# Design review: a minibinder against Down syndrome critical region protein 3

The target was Down syndrome critical region protein 3.

Target sequence: MHTFSMKTILKTDTSNSCLTLLSFFNVFSSQKGKLTPSPVDFTITPETLQNVKERASLPKFLIRGHLSSTNCVITQPLTGELVVENAEAAVKSIELQLVRVETCGCAEGYARDATEIQNIQIADGDVCRGLPIPIYMVFPRLFTCPTLETTNFKVEFEVNIVVLLHDDHLITENFPLKLCRM

Starting binder sequence: SRDMILKIMMIKESQKIINQLAIQIKQADEDDKSDDEKEKVKKIQKIFKQIKKIFSQIKKNFNNGGSDEEFIKLMSKLIYKFMLARILLKQ

Backbone model:
Amino acid sequence: MHTFSMKTILKTDTSNSCLTLLSFFNVFSSQKGKLTPSPVDFTITPETLQNVKERASLPKFLIRGHLSSTNCVITQPLTGELVVENAEAAVKSIELQLVRVETCGCAEGYARDATEIQNIQIADGDVCRGLPIPIYMVFPRLFTCPTLETTNFKVEFEVNIVVLLHDDHLITENFPLKLCRM
Amino acid sequence: SRDMILKIMMIKESQKIINQLAIQIKQADEDDKSDDEKEKVKKIQKIFKQIKKIFSQIKKNFNNGGSDEEFIKLMSKLIYKFMLARILLKQ
């Protein structure tokens, strides 16, 4: 049984209310995103990872792929593919994580809040090397605010490709997204 | 009209957020134990006072048939203050 504290429920309700208000504001103010295709090819190796404490301790791996576009219409899926070309350690899982990042400017710089919106598994267990794995993620439509940027606050999105290896190394590659309404 | 309905919905949602923030700020004030946490709560309380002032201006604009440009300007400022207060309270 999952139990939520009253403080957590209230913070979640407030976050949802703010996103609802932003959605009404976006429609009323006639803000429209321009949707230009932005395809992304990627290569993930121990050498390409950022913020790694001890790179030499990572097993060897080579992961290649693409995202068809990081500029997305909310009603259309994020698509692409991924290939594990080589990996010394067995793959335990591959997941896609959709994150919303809210940033507000203040006197000390900015306040930042990141919320995981969705997490889907695209592979379970050790994958065949060289076999394309489809990337296909449908965005949650209800209560989703699109990408929004104003002078003092932003709502931005990213998708993370998260590869868990059996030796418990967690490989994360971040891809900024732009989400638009049609 | 759609524009009138949207303004009403934004005002209603803004009131809901204000009520929710008031409860969270009261709880944070009761839980505060360090000097740094006390100063943060005071900063948030100041932001909340500004929120209430801006919301009053939005309601006056709506009730007096004010311009859509001024409504958008005030609402953008309110949303900014909402986001700032909410994020600071979460930290």
């Amino acid at each position: 049984m999952h139990t939520f504290s009253m403080k957590t429920i209230l913070k979640t309700d407030t976050s949802n209310s703010c996103l609802t208000l932003l959605s009404f504001f976006n429609v009323f103010s006639s803000q429209k995103g321009k949707l230009t295709p932005s395809p992304v090819d990627f290569t993930i190796t121990p050498e390409t990872l950022q913020n790694v404490k001890e790179r030499a301790s990572l097993p060897k791996f080579l992961i290649r792929g693409h995202l068809s576009s990081t500029n997305c219409v909310i009603t259309q899926p994020l698509t692409g593919e991924l290939v594990v070309e080589n990996a010394e350690a067995a793959v335990k899982s591959i997941e896609l994580q959709l994150v919303r990042v809210e940033t507000c400017g203040c006197a000390e710089g900015y306040a930042r809040d990141a919320t995981e919106i969705q997490n889907i598994q695209i592979a379970d267990g050790d994958v065949c090397r060289g076999l394309p794995i489809p990337i296909y993620m449908v965005f949650p439509r209800l209560f989703t605010c699109p990408t929004l940027e104003t002078t003092n606050f932003k709502v931005e999105f990213e998708v993370n490709i998260v590869v868990l290896l059996h030796d418990d190394h967690l490989i994360t590659e971040n891809f900024p997204l732009k989400l638009c309404r049609m | 009209s759609r524009d009138m309905i949207l303004k009403i919905m934004m005002i209603k949602e803004s009131q809901k957020i204000i009520n929710q923030l008031a409860i969270q700020i009261k709880q944070a004030d009761e839980d505060d134990k360090s000097d740094d946490e006390k100063e943060k709560v005071k900063k948030i309380q100041k932001i909340f006072k500004q929120i209430k002032k801006i919301f009053s201006q939005i309601k006056k604009n709506f009730n007096n048939g004010g311009s859509d440009e001024e409504f958008i300007k005030l609402m953008s400022k309110l949303i900014y203050k909402f986001m700032l207060a909410r994020i600071l309270l979460k930290q």

All structures and binding effects described here were computed rather than measured, and only experiments could confirm them.

## Round 1: Asp3Gln

Swapping Asp3 for glutamine in the binder's helix 1 was predicted to stabilize the complex. Both side chains rested against target Phe28, so the contacts did not explain the gain, although the longer side chain may have fitted the ring more comfortably. This variant became the incumbent, the design on which further swaps were made.

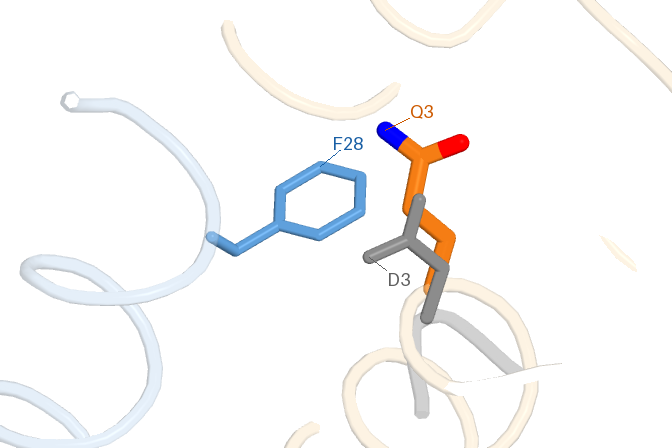
Asp3Gln beside target Phe28, with the old side chain in gray, the new one in orange and the target in blue. Only one of the repeated predictions is pictured each time, with dashes for its possible hydrogen bonds; only those that persist from model to model count as bonds in the text.

## Round 2: Lys7Leu

Lys7Leu, also in helix 1, came out far behind the incumbent in the prediction. Lysine had lain against target Phe28, whereas the leucine variant could not be placed reliably, leaving its contacts unknown. The position may need a long, flexible side chain that touches the ring while keeping a charged tip in water.

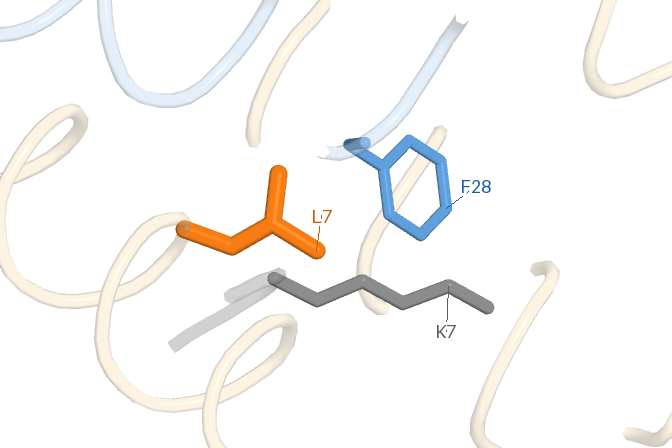
Lys7Leu near target Phe28, with the variant laid onto the earlier design's pose.

## Round 3: Gln20Thr and Ile79Met

Gln20Thr in helix 1 and Ile79Met in helix 3 together left the prediction about level. The shorter threonine still touched target Thr14, but binder positions 20 and 24 both lost their hydrogen bonds to it and their packing against target Leu10. Methionine, hydrophobic like isoleucine, covered the same target residues: Leu21, Leu22, Phe25 and Phe153. Neither swap was kept.

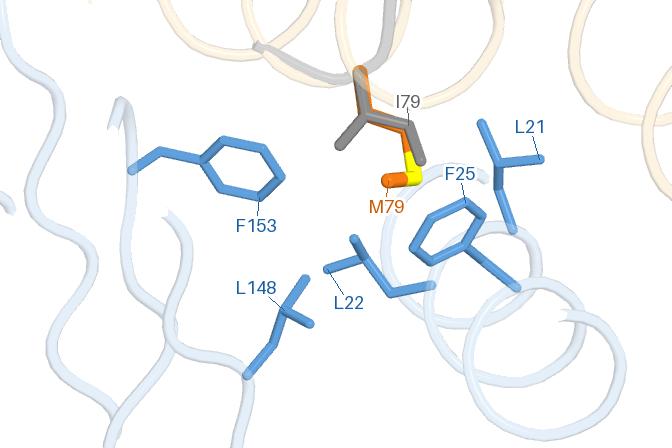
Ile79Met among target Leu21, Leu22, Phe25, Leu148 and Phe153.

## Round 4: Ser76Ala and Ile87Arg

The helix 3 pair Ser76Ala and Ile87Arg was predicted to destabilize the complex. Position 76 only grazed the target with either residue. Ile87 had met target Ala111 and Asp113, while arginine kept only Ala111 and formed no salt bridge with the aspartate. Helix 1 also lost packing against target Leu10 and Ser17. Neither swap could be blamed alone.

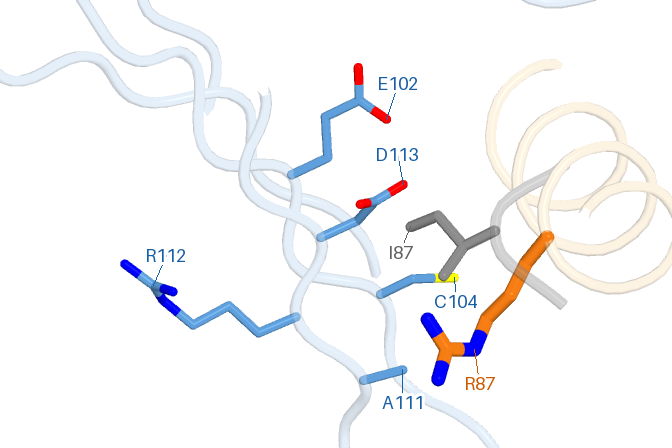
Ile87Arg with target Glu102, Cys104, Ala111, Arg112 and Asp113.

## Round 5: Met9Val and Asp68Thr

With Met9Val in helix 1 and Asp68Thr in helix 3, the design fell far behind in the prediction. The positions kept their respective target partners, Phe24 and Phe28. Nearby, however, binder Leu6 lost target Val27, and binder Glu13 lost its hydrogen bond and packing with target Ser17. Both new residues are beta-branched and tend to suit helices poorly, which may have contributed.

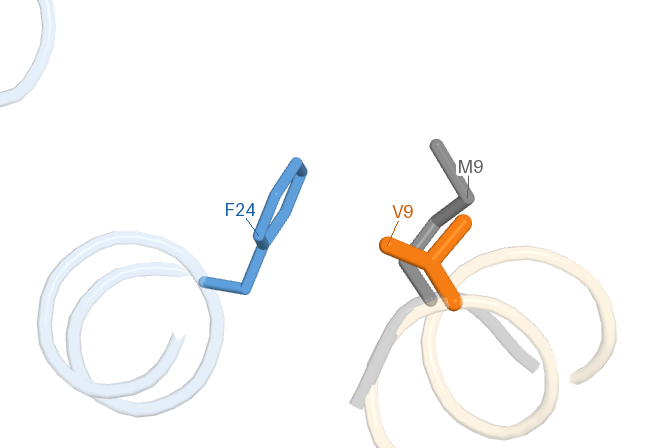
Met9Val next to target Phe24.

## Round 6: Gln20Leu

Gln20Leu made little difference to predicted stability and was set aside. Glutamine had touched target Leu10 and hydrogen-bonded to Thr14, while leucine, whose side chain cannot form such bonds, leaned on target Asp13 and Thr14. As in round 3, that hydrogen bond appeared dispensable.

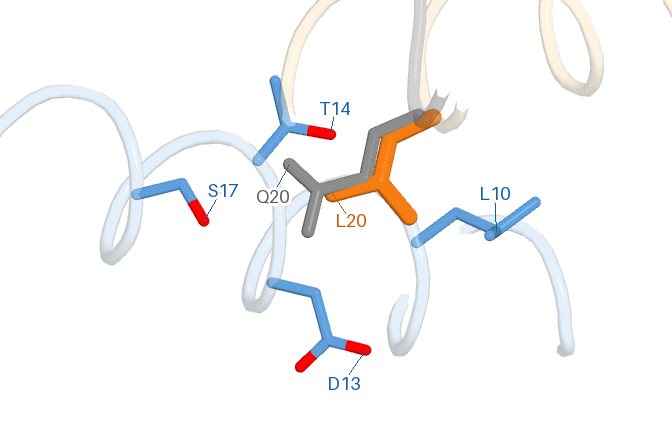
Gln20Leu alongside target Leu10, Asp13, Thr14 and Ser17.

## Round 7: Gln3Val and Met10Thr

Combining Gln3Val and Met10Thr in helix 1 put the variant behind in the prediction. Valine still reached target Phe28. Met10 had spanned target Leu21, Phe24, Phe25 and Phe28, but the small, polar threonine reached only Leu21. Binder Asp68 also lost target Phe28, and binder Gln20 and Ile23 lost target Leu10. Uncovering the aromatic patch was a plausible cause, though Met10Thr was never tested alone.

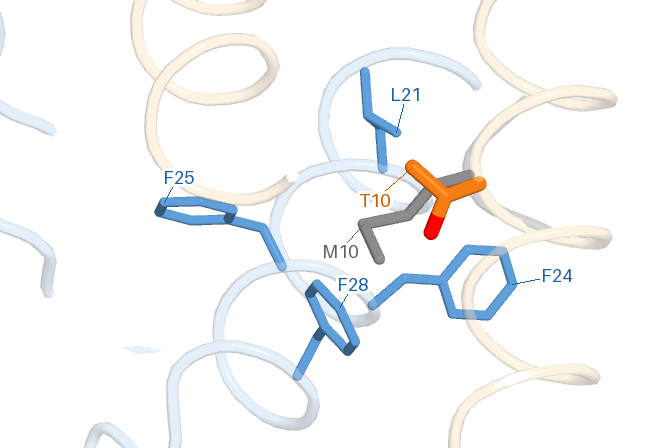
Met10Thr facing target Leu21, Phe24, Phe25 and Phe28.

## Round 8: Glu13Gln and Leu84Arg

Glu13Gln in helix 1, paired with Leu84Arg in helix 3, was predicted to destabilize the complex. Like the glutamate, glutamine hydrogen-bonded to target Ser17, here through that residue's backbone, but it traded packing on Ser17 for Phe24. Position 84 stayed at the fringe of the interface. Binder Arg86 gained a salt bridge to target Asp113, while helix 1 lost contacts with target Leu10 and Thr14. These mixed changes pointed to no single cause.

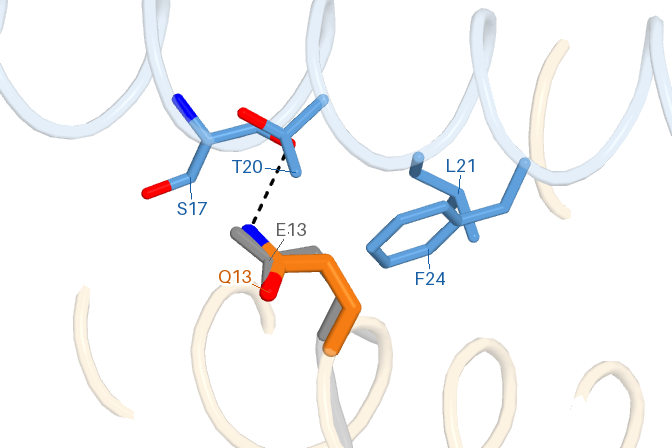
Glu13Gln with target Ser17, Thr20, Leu21 and Phe24.

## Round 9: Lys7Arg and Ile54Thr

The variant carrying Lys7Arg and the helix 2 swap Ile54Thr came out ahead in the prediction. Arginine preserved lysine's charge and its contact with target Phe28, and position 54 had no lasting target contact before or after. New packing appeared elsewhere: binder Leu21, Ser76 and Tyr80 met target Thr14, Phe25 and Cys106, respectively. The helices may have settled a little differently. Both swaps entered the incumbent.

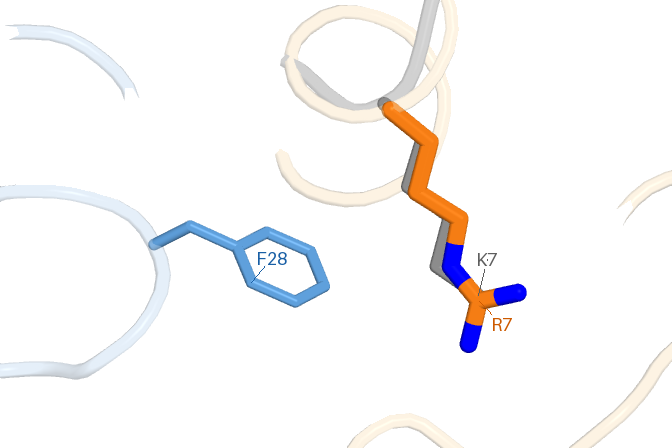
Lys7Arg beside target Phe28.

## Round 10: Ile72Glu

Ile72Glu in helix 3 roughly tied with the incumbent in the prediction and was not retained. Glutamate touched target Phe25, Phe28 and Ser29, just as isoleucine had. Its methylene groups may have supplied the packing while the carboxylate stayed exposed to water.

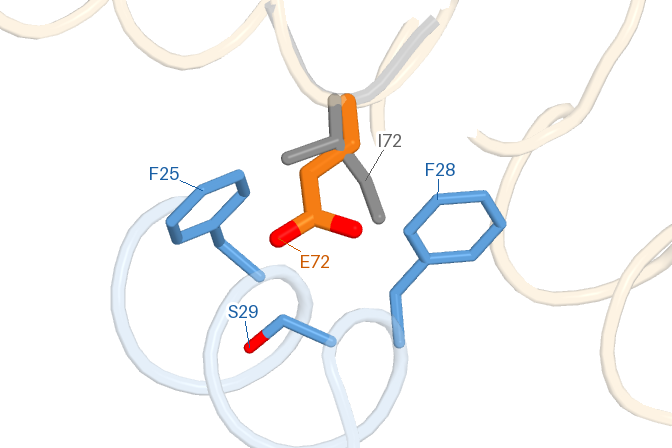
Ile72Glu against target Phe25, Phe28 and Ser29.

## Round 11: Arg86Lys

Predicted stability hardly moved with Arg86Lys in helix 3. Lysine kept the salt bridge to target Glu102, gave up the hydrogen bond to Ser15 and exchanged packing on Thr14 for Cys18. The shared positive charge seemed to matter more than the shape of the tip. Arginine stayed.

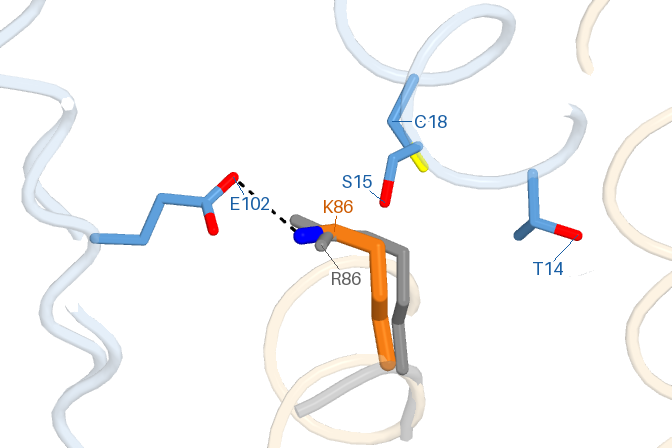
Arg86Lys among target Thr14, Ser15, Cys18 and Glu102.

## Round 12: Met83Glu and Arg86Tyr

Together, the helix 3 swaps Met83Glu and Arg86Tyr were predicted to destabilize the complex severely. Met83 had nestled against target Cys104 and Phe153, and Arg86 had paired with target Glu102, but the variant yielded no dependable binding arrangement. Adding an acid and removing a positive charge near that glutamate could both have been costly, and their effects were not separated.

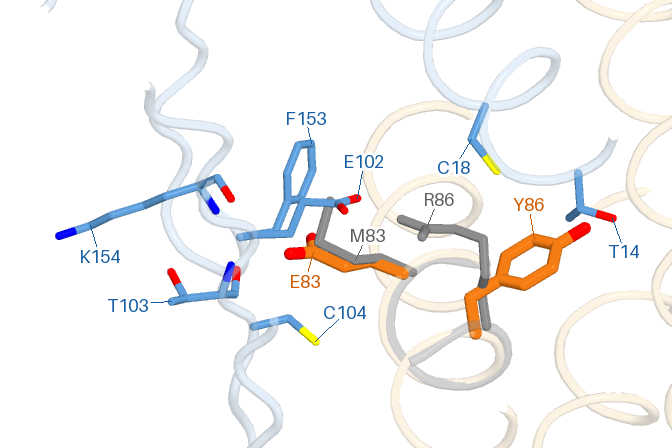
Met83Glu and Arg86Tyr laid onto the earlier design's pose, near target Thr14, Cys18, Glu102, Cys104 and Phe153.

## Round 13: Gln3Glu and Glu13Ile

Gln3Glu with Glu13Ile came out about even in the prediction, and the incumbent stood. Glu3 still touched target Phe28, which argued against charge removal as the reason for the gain in round 1. Isoleucine gave up target Ser17 and Thr20, kept Leu21 and added Phe24, perhaps offsetting a lost hydrogen bond with hydrophobic contact. Elsewhere, binder Gln20 gained a hydrogen bond to target Asp13, and binder Tyr80 lost target Cys106.

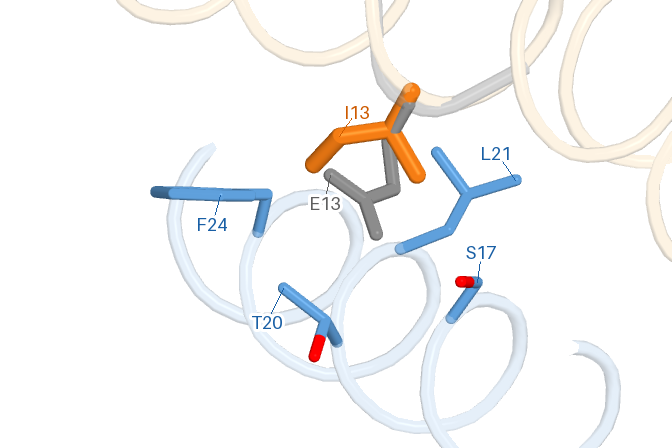
Glu13Ile near target Ser17, Thr20, Leu21 and Phe24.

## Round 14: Tyr80Gly

Tyr80Gly in helix 3 was predicted to stabilize the complex. Tyrosine had lain across target Cys104, Gly105, Cys106, Asn152 and Phe153, a surface that glycine scarcely reached. With the ring gone, binder Ser76 gained hydrogen bonds to target Thr150 and Asn152, although binder Leu21 lost target Thr14. Removing bulk may have let the helix seat better, outweighing glycine's usual cost to helix stability. The swap joined the incumbent.

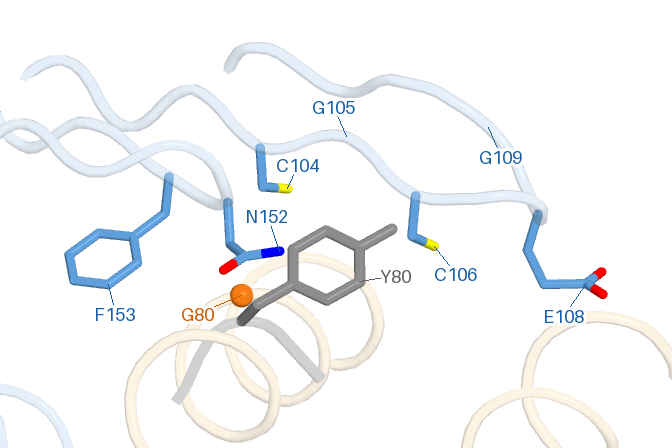
Tyr80Gly with target Cys104, Gly105, Cys106, Asn152 and Phe153.

## Round 15: Gly80Ala and Met83Phe

Gly80Ala and Met83Phe jointly produced no clear change in predicted stability. Alanine settled against target Asn152. Phenylalanine kept methionine's contacts with target Glu102, Cys104 and Phe153, lost Thr103 and added Leu22 and Val155. In helix 1, binder Glu13 lost its hydrogen bond to target Ser17. The site appeared to accept a ring at position 83, but neither swap was adopted.

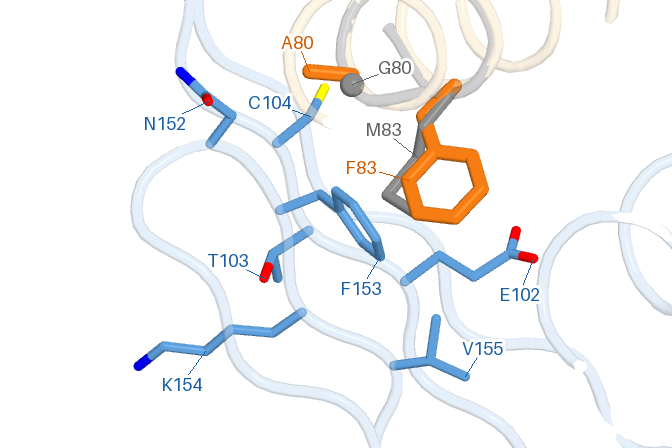
Met83Phe and Gly80Ala by target Glu102, Cys104, Asn152, Phe153 and Val155.

## Round 16: Gln50Arg

The helix 2 swap Gln50Arg finished about level with the incumbent in the prediction and was dropped. Arginine added a salt bridge to the existing contact with target Glu108, while binder Gln20 and Ile23 lost target Leu10. An ion pair on a loop may have offered little because water competes for both charges.

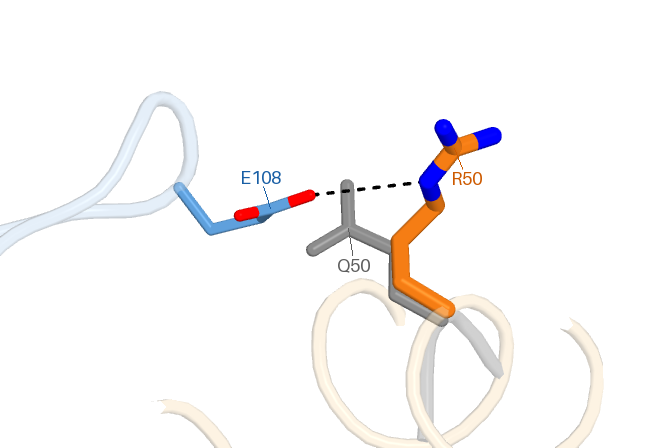
Gln50Arg next to target Glu108.

## Round 17: Arg7Lys

The reversion Arg7Lys left predicted stability essentially unchanged, so arginine remained. Either residue lay against target Phe28. This hinted that Ile54Thr had contributed to the gain in round 9, although the comparison now included Gly80.

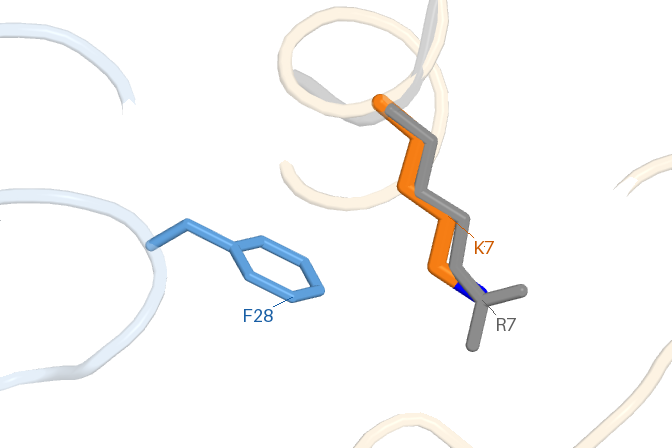
Arg7Lys beside target Phe28.

## Round 18: Glu13Ser and Ile79Met

Glu13Ser plus Ile79Met came out neither clearly ahead nor behind in the prediction. Serine kept only target Leu21, losing Thr20 and the Ser17 hydrogen bond, and binder Gln20 lost its bond to target Thr14 and its contact with Asp13. Methionine again matched isoleucine's hydrophobic contacts, which may have been enough to hold the interface. Neither swap was carried forward.

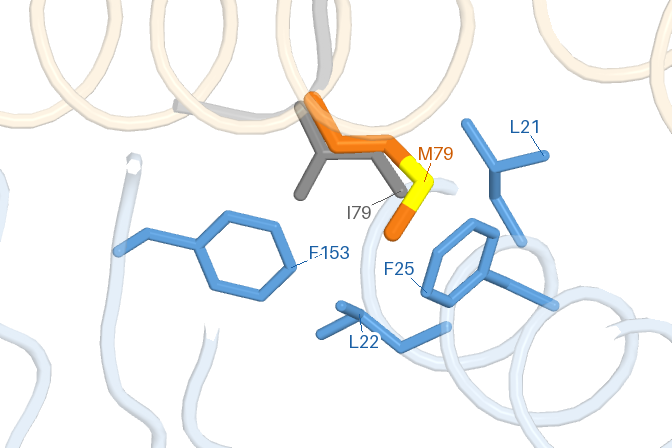
Ile79Met among target Leu21, Leu22, Phe25 and Phe153.

## Final design: Asp3Gln, Lys7Arg, Ile54Thr and Tyr80Gly

The incumbent from round 14 was the best design overall. It came out far ahead of the start in the prediction, and its interface was modelled with confidence.

Final binder sequence: SRQMILRIMMIKESQKIINQLAIQIKQADEDDKSDDEKEKVKKIQKIFKQIKKTFSQIKKNFNNGGSDEEFIKLMSKLIGKFMLARILLKQ

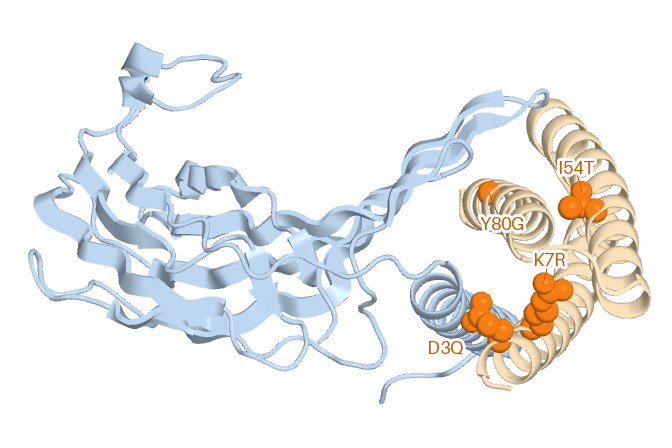
The whole final complex, with the target in pale blue, the binder in pale orange and side chains that differ from the start as orange spheres.

## What this target wants from a binder

The predictions favored hydrophobic cover over target Leu21, Phe24, Phe25 and Phe28, extending to Phe153. Binder Met10, Ile17, Met75 and Ile79 formed the center of that cover, flanked by Leu6, Met9, Phe71 and Phe82. In paired swaps, methionine also served at position 79 and phenylalanine at 83.

Around this core, the predictions favored glutamine over aspartate at binder position 3, lysine or arginine at 7, and a positive charge at 86 facing target Glu102. They preferred a very small residue at 80, with binder Ser76 hydrogen-bonding to the target. Thr54 was worth keeping despite its uncertain role. Binder positions 13, 20, 50 and 72 tolerated changes in chemistry without a predicted gain.

Leucine at binder position 7 was the clearest swap to avoid. Paired swaps also cautioned, less directly, against short, beta-branched residues at 9, 10 and 68, arginine at 84 or 87, and an acid at 83 combined with loss of the charge at 86.